# Fitting an antibody to a helical face of a tail fiber assembly protein

A helical surface that mixes greasy and charged side chains asks a binder to cover the hydrophobic ones without leaving the charges buried and unpaired. This site on a tail fiber assembly protein from Enterobacteriaceae posed that problem, with tryptophan, tyrosine and leucines set among glutamates and arginines.

Target sequence: MFKDGAVIKRIYTADEQQQQAESQKAALLSEAESVIQPLERAVRLNMATDEERSRLEAWERYSVLVSRVDPGKS

Starting antibody Fv: VH: QVQLVQSGAEVKKPGASVKVSCKASGYIFTLYSINWMRQAPGQGLEWMGWIIPILDEDKYADKFQGRVTFTLDTSISTAYMELSRLRSDDTAVYYCARSTPSRRYFDYWGQGTLVTVSS VL: DVVMTQSPLSLPVTLGQPASISCRSSQSLDSDLGPIILHWYLQKPGQSPQLLIYKVSNRFSGVPDRFSGSGSGTDFTLKISRVEAEDVGVYYCMQGKSSAPTFGQGTKLEIK

Co-folded model of the target and the binder:
Amino acid sequence: MFKDGAVIKRIYTADEQQQQAESQKAALLSEAESVIQPLERAVRLNMATDEERSRLEAWERYSVLVSRVDPGKS
Amino acid sequence: QVQLVQSGAEVKKPGASVKVSCKASGYIFTLYSINWMRQAPGQGLEWMGWIIPILDEDKYADKFQGRVTFTLDTSISTAYMELSRLRSDDTAVYYCARSTPSRRYFDYWGQGTLVTVSS
Amino acid sequence: DVVMTQSPLSLPVTLGQPASISCRSSQSLDSDLGPIILHWYLQKPGQSPQLLIYKVSNRFSGVPDRFSGSGSGTDFTLKISRVEAEDVGVYYCMQGKSSAPTFGQGTKLEIK
């Protein structure tokens, strides 16, 4: 839901752009962690199915790759 | 400020190919997947597949396997969908949409690209 | 493959009145160790679809609180507490549990 018919375009500084990128990365890692934690518990307790183990490995791989991305893109 | 901007409408003959572009802005392109959907006139939405830059992976719906190819140009934050051997029932609006690499939900969509396949 | 069935397919509603849309999956969407991947989209006339509700009940950014979602297993519901003119369009549910996401056939909401 947007107010009035005009779109207000904001010009972001380099610092603000960096902050936005860091927030995106952090949000993706947080989402990945929420999926990983229950699967990791099941594996640690030797209660996971083979499918759950594969799913955990895929999400851990994704999480590692995301964590290595430089938000500054240098 | 996330935005996906697609290439313009196309008119094609049966047997031809079409390549639709999807240029992304306002986020880190490589962290998210791009999904492709289509919508035939007066019909519902149909998922065609996804491509995930950071994983260097793609997947195509069975119906399109062998006819569709997804590619990327990360230097310009652009995804492409190419559909070959077009037939009249490929006439549809084609959409790109962003999701997490989990392919959980499509939070931002392109404006759509009408592809018309006719004689 | 998971078939998503919506009802009703056409939903005329008086302005200001509540609306309810049902979405049923051919297989349970319950997940033992994760969230239920069931989402709702709205396609307003002449526009691209837009995300409304994700993971059954979470409102996407900017979505008014008159929209709510609920359900589990095979049965899911989208509710609008008081329909406004801007709510007109086609509503789609989508499952993302299987490797190939599938959409319901759509529910066209219109003001009568």

Binder residues are labelled HC (heavy chain) or LC (light chain) and numbered sequentially along each chain. Unlabelled residues belong to the target. Every structure and effect here was computed, and none was confirmed by experiment.

At the outset, the heavy-chain loops covered Leu28, Trp59 and Tyr62, while CDR-L1 reached Leu39 and Glu52. At each step, a script applied changes to the running best.

## CDR-H3 and the aromatic patch

The HC Gly26→Asn/Thr100→Lys/Pro101→Ile variant's predicted affinity seemed about the same as that of the starting design. HC Lys100 kept threonine's contact with Leu28 and added a salt bridge to Glu31, while HC Ile101 reached Trp59 as well as Tyr62. In CDR-H1, HC Asn26 lost glycine's faint contact with Gln24. The extra contacts brought no net benefit, and nothing was kept.

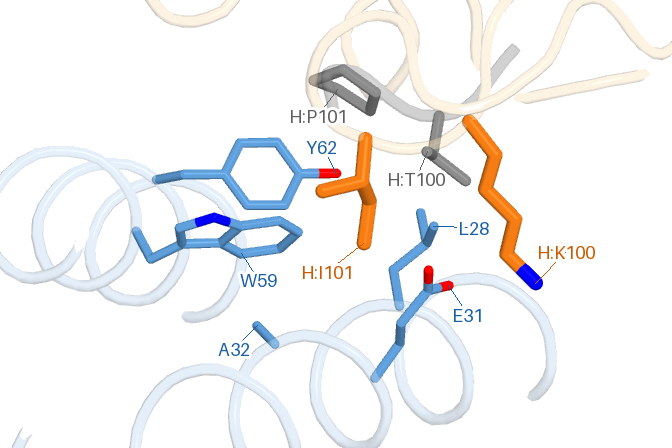
HC Thr100→Lys/Pro101→Ile, with old side chains in gray, new ones in orange, and the target's Leu28, Glu31, Trp59 and Tyr62 in blue. Dashes in these pictures mark polar contacts in a single prediction; the text follows the consensus of the predictions, so the two can differ.

For HC Thr30→Ile/Pro101→Trp/Ser102→Asn, binding was predicted to improve. Where proline had met only Tyr62, HC Trp101 lay against Ala58, Trp59 and Tyr62. HC Asn102 stayed on Trp59, as serine had, and HC Ile30 newly grazed Val69. A broad indole plausibly suited this aromatic patch, but the step could not separate the changes. All three entered the running best.

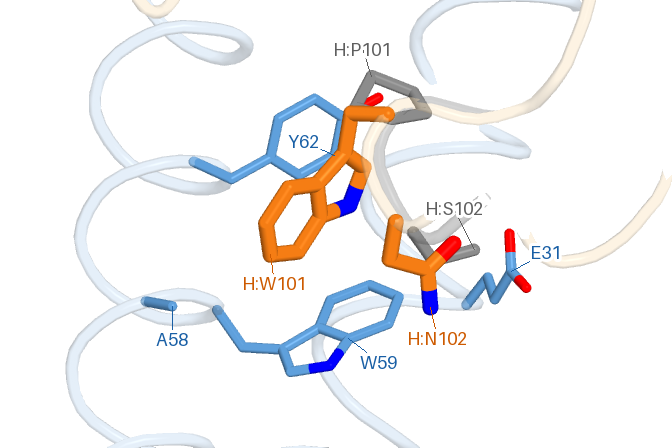
HC Pro101→Trp/Ser102→Asn with Glu31, Ala58, Trp59 and Tyr62.

The HC Asn102→Pro/Arg104→Thr variant was expected to keep roughly the affinity of the running best. Proline preserved the contact with Trp59. Threonine gave up arginine's slight contact with Glu31, which gained a salt bridge to LC Lys55. Neither change was carried forward.

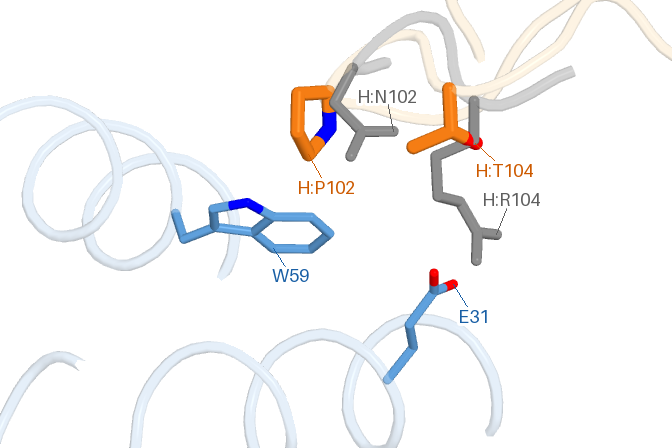
HC Asn102→Pro/Arg104→Thr beside Glu31 and Trp59.

## CDR-L1 and CDR-H1 on the flanks

For HC Trp101→Leu with LC Ser31→Asp/Leu33→Phe, modelled affinity seemed level with the running best. LC Asp31 turned serine's marginal contact with Arg55 into a salt bridge, and LC Phe33 added Pro38 and Ala42 to leucine's contacts with Leu39 and Glu52. The smaller HC Leu101 lost Ala58. Gains and losses may have cancelled, and the set was dropped.

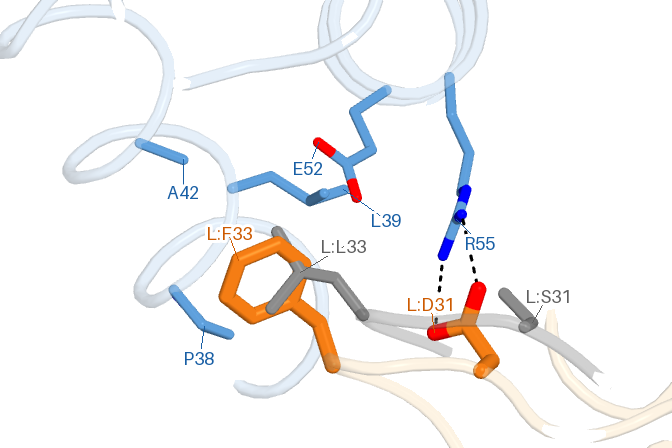
LC Ser31→Asp/Leu33→Phe with Pro38, Leu39, Ala42, Glu52 and Arg55.

For HC Leu31→Ala with LC Ser31→Asp, computed binding improved. The aspartate again paired with the positive Arg55. HC Ala31 surrendered leucine's contacts with Leu28, Val66 and Val69 but kept the backbone hydrogen bond to Tyr62. The pose shifted, with HC Ile28 moving from Ala21 to Lys25 and HC Tyr32 gaining a hydrogen bond to Gln24. A smaller side chain may have let the loop resettle, though alanine's share was not isolated. Both changes were kept.

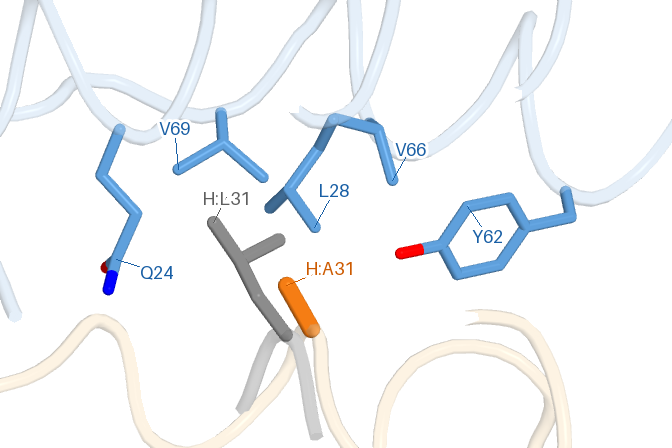
HC Leu31→Ala among Gln24, Leu28, Tyr62, Val66 and Val69.

The variant combining HC Trp101→Leu/Tyr105→Asn with LC Leu33→Phe was predicted to hold about the same affinity. HC Leu101 met Trp59 and Tyr62, as tryptophan had, and neither residue at HC position 105 had a lasting target contact. LC Phe33 again reached Pro38 and Ala42, but the pose shifted and LC Asp32 came near Glu52, another negative charge. The running best stood.

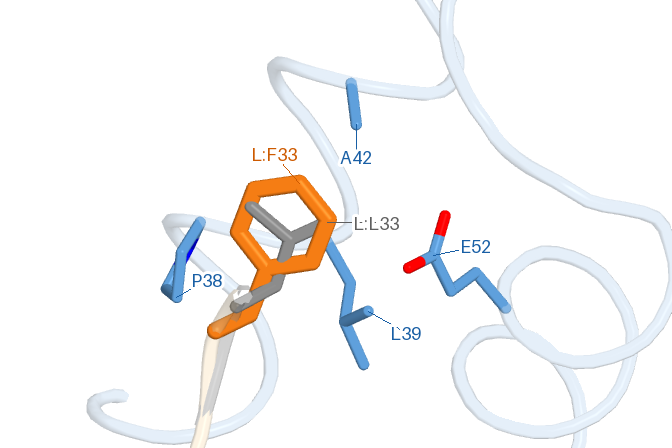
LC Leu33→Phe with Pro38, Leu39, Ala42 and Glu52.

With LC Leu33→Phe alone, predicted affinity again seemed unchanged. The ring made the same added contacts, and LC Asp32 again approached Glu52. Repulsion between the acids may have offset the wider hydrophobic coverage. Leucine stayed.

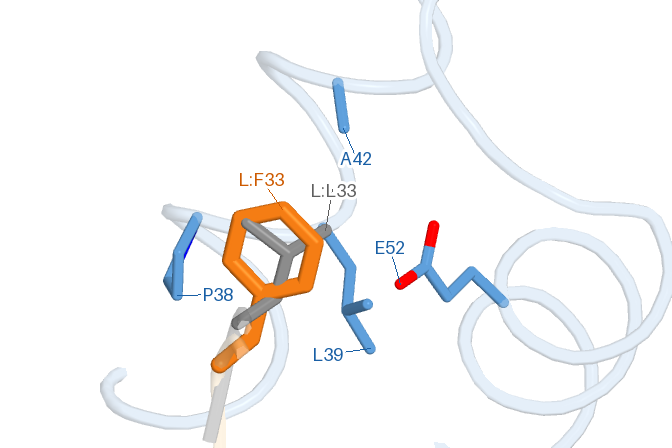
LC Leu33→Phe beside the target's Pro38, Leu39, Ala42 and Glu52.

## Along CDR-H3

For HC Thr100→Arg, modelled binding persisted much as before. Threonine had no consistent target contact by this stage, whereas arginine formed a salt bridge to Glu31, as lysine had earlier. Such a pair may only just repay the cost of shedding water and ordering a long side chain. The change was not kept.

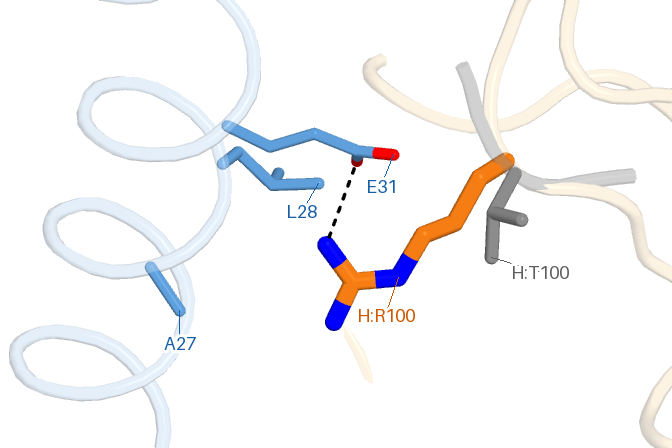
HC Thr100→Arg near Ala27, Leu28 and Glu31.

The HC Arg104→Trp variant was expected to retain about the same affinity. Neither side chain engaged the target consistently, so the added aromatic surface apparently had nothing to cover. Arginine remained.

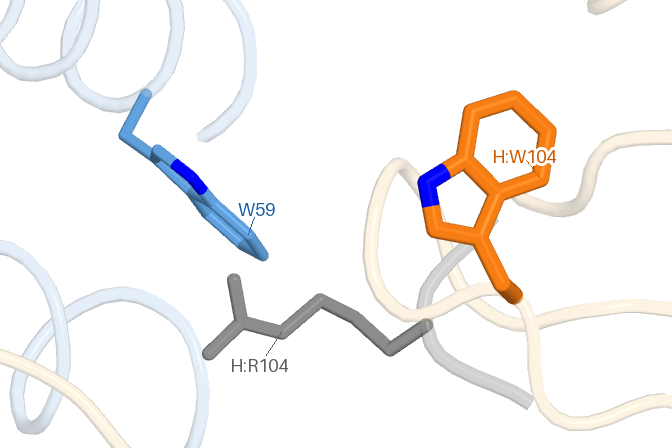
HC Arg104→Trp shown with Trp59.

The HC Trp101→Ile variant's predicted affinity seemed lower than that of the running best. Both residues contacted Trp59 and Tyr62, so the partners alone did not explain the loss. Isoleucine, branched close to the backbone, may have fitted the loop or the rings less comfortably. It was discarded.

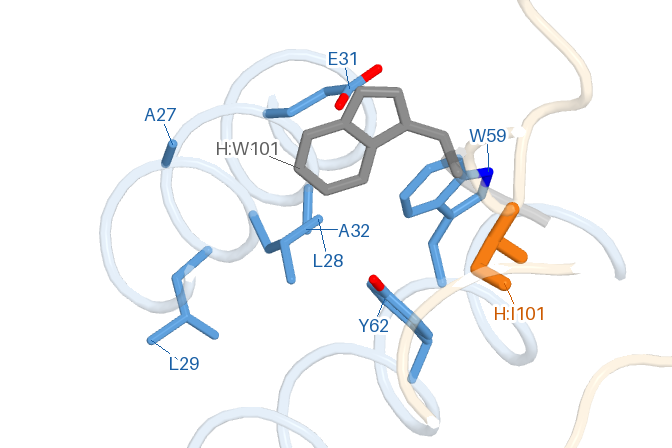
HC Trp101→Ile with Leu28, Glu31, Trp59 and Tyr62.

For HC Trp101→Pro, computed binding stayed about level. The original proline now reached both Trp59 and Tyr62, just as tryptophan did. This argued against a simple need for bulk, and against crediting tryptophan alone for the earlier three-change gain. The running best kept tryptophan.

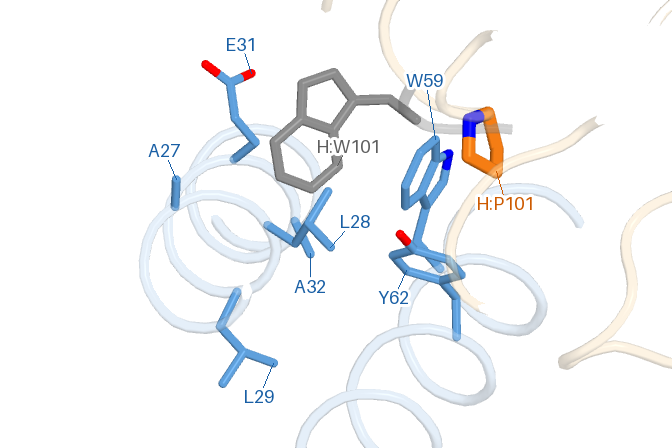
HC Trp101→Pro with Leu28, Glu31, Trp59 and Tyr62.

## CDR-H2 beside Arg61 and Tyr62

The HC Leu55→Gln variant was predicted to lose affinity. Leucine had rested against Arg61 and Tyr62, whereas glutamine only skimmed Ala58, Tyr62 and Leu65. The salt bridge from HC Glu57 to Arg61 also disappeared. Leucine probably offered a better surface than a polar amide for the tyrosine ring and arginine's hydrocarbon stem, and may have steadied the neighbouring charge pair. It was retained.

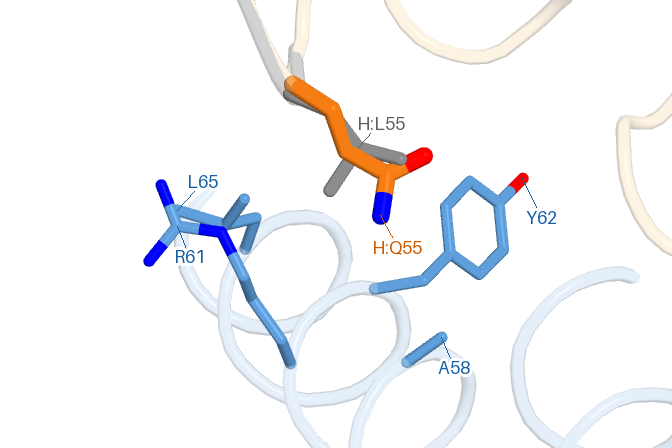
HC Leu55→Gln among Ala58, Arg61, Tyr62 and Leu65.

## CDR-H3 around Trp59 and Glu31

The HC Tyr105→Asn variant's modelled affinity seemed higher than that of the running best. Neither residue held a stable contact with the target, so the effect was presumably indirect, perhaps through loop shape. HC Arg103 settled against Trp59, HC Ile28 regained Ala21, and the backbone of HC Gly26 formed a hydrogen bond to Gln24, which lost contacts with HC Ile28 and HC Tyr32. The asparagine joined the running best.

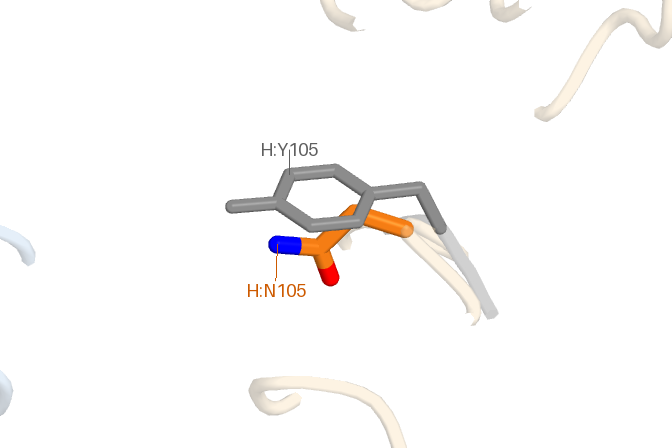
HC Tyr105→Asn, with no target residue near enough to be drawn.

For HC Asn102→Pro, binding was predicted to deteriorate. Proline still met Trp59, but the adjacent HC Arg103 no longer did, and HC Gly26 lost its hydrogen bond to Gln24. The same proline had been tolerated alongside HC Arg104→Thr, before those contacts formed, so its rigidity may have mattered only in the newer arrangement. Asparagine stayed.

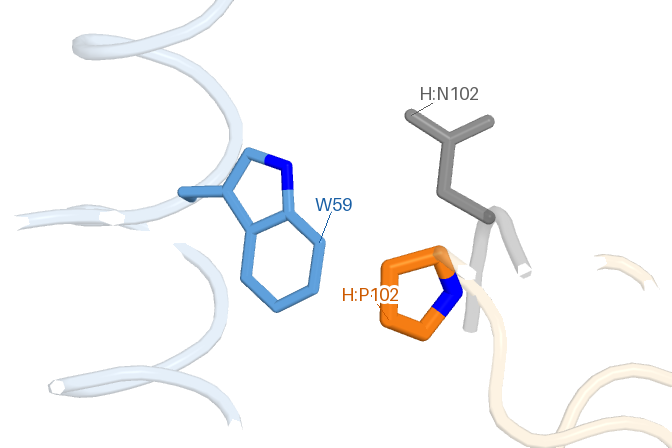
HC Asn102→Pro beside Trp59.

The HC Trp101→Leu/Arg103→His variant was expected to lose affinity. Leucine gave up tryptophan's contact with Ala58. Arginine had both paired with Glu31 and leaned on Trp59, while the shorter, mostly neutral histidine merely brushed Glu31. HC Ile52 also lost Tyr62. Either change could have been responsible, and neither was kept.

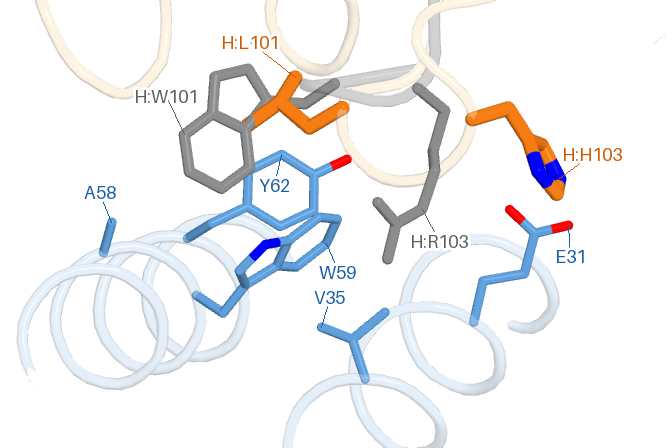
HC Trp101→Leu/Arg103→His with Glu31, Val35, Ala58, Trp59 and Tyr62.

## CDR-L1 opposite Arg55

The LC Asp31→Ser variant's predicted affinity seemed lower than that of the running best. The salt bridge to Arg55 vanished, and serine found no regular partner. LC Lys44 also lost a hydrogen bond to the backbone of Phe2. This reversal isolated the aspartate's contribution, most likely through charge pairing, and the aspartate stayed.

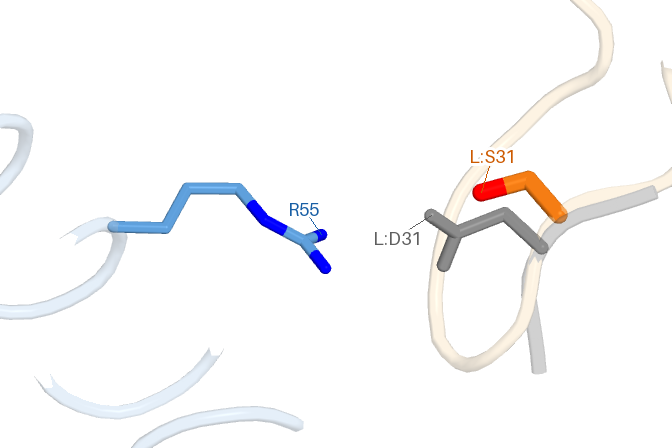
LC Asp31→Ser opposite Arg55.

## The whole interface

The best design overall carried HC Thr30→Ile/Leu31→Ala/Pro101→Trp/Ser102→Asn/Tyr105→Asn and LC Ser31→Asp. It was predicted to bind far better than the start, and its interface was modelled with confidence.

Final sequence: VH: QVQLVQSGAEVKKPGASVKVSCKASGYIFIAYSINWMRQAPGQGLEWMGWIIPILDEDKYADKFQGRVTFTLDTSISTAYMELSRLRSDDTAVYYCARSTWNRRNFDYWGQGTLVTVSS VL: DVVMTQSPLSLPVTLGQPASISCRSSQSLDDDLGPIILHWYLQKPGQSPQLLIYKVSNRFSGVPDRFSGSGSGTDFTLKISRVEAEDVGVYYCMQGKSSAPTFGQGTKLEIK

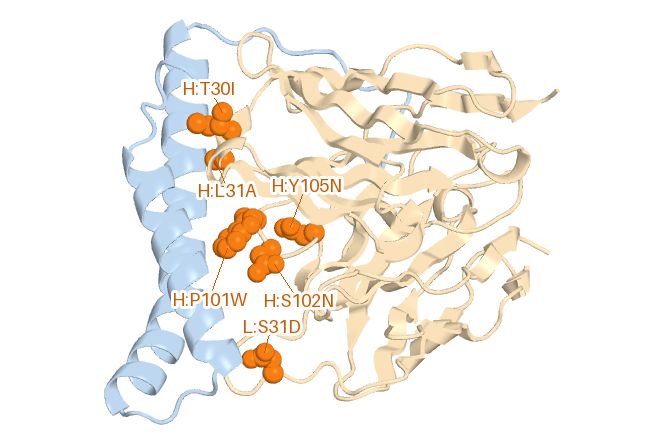
The final complex, with the target in pale blue, the binder in pale orange, and side chains that differ from the start as orange spheres.

The predictions favored hydrophobic cover over Trp59 and Tyr62. HC Ile52, HC Ile54 and HC Leu55 gathered around the tyrosine, although only the leucine was tested. HC position 101 spanned both rings, with tryptophan and proline comparable and isoleucine worse than tryptophan. Leucine there was doubtful, since it twice accompanied an otherwise helpful change without a net gain.

Around that core, the clearest charge preference was for aspartate at LC position 31, facing Arg55. The favored model also paired HC Glu57 with Arg61 and HC Arg103 with Glu31, while untested LC framework residues surrounded Phe2. Alanine sufficed at HC position 31, and asparagine was preferred to tyrosine at HC position 105.

The predictions argued against a polar amide at HC position 55, proline at HC position 102 in the final loop, and the HC Trp101→Leu/Arg103→His pair. Extra contacts alone were no guarantee: neither a positive charge at HC position 100 nor a ring at LC position 33 improved predicted binding.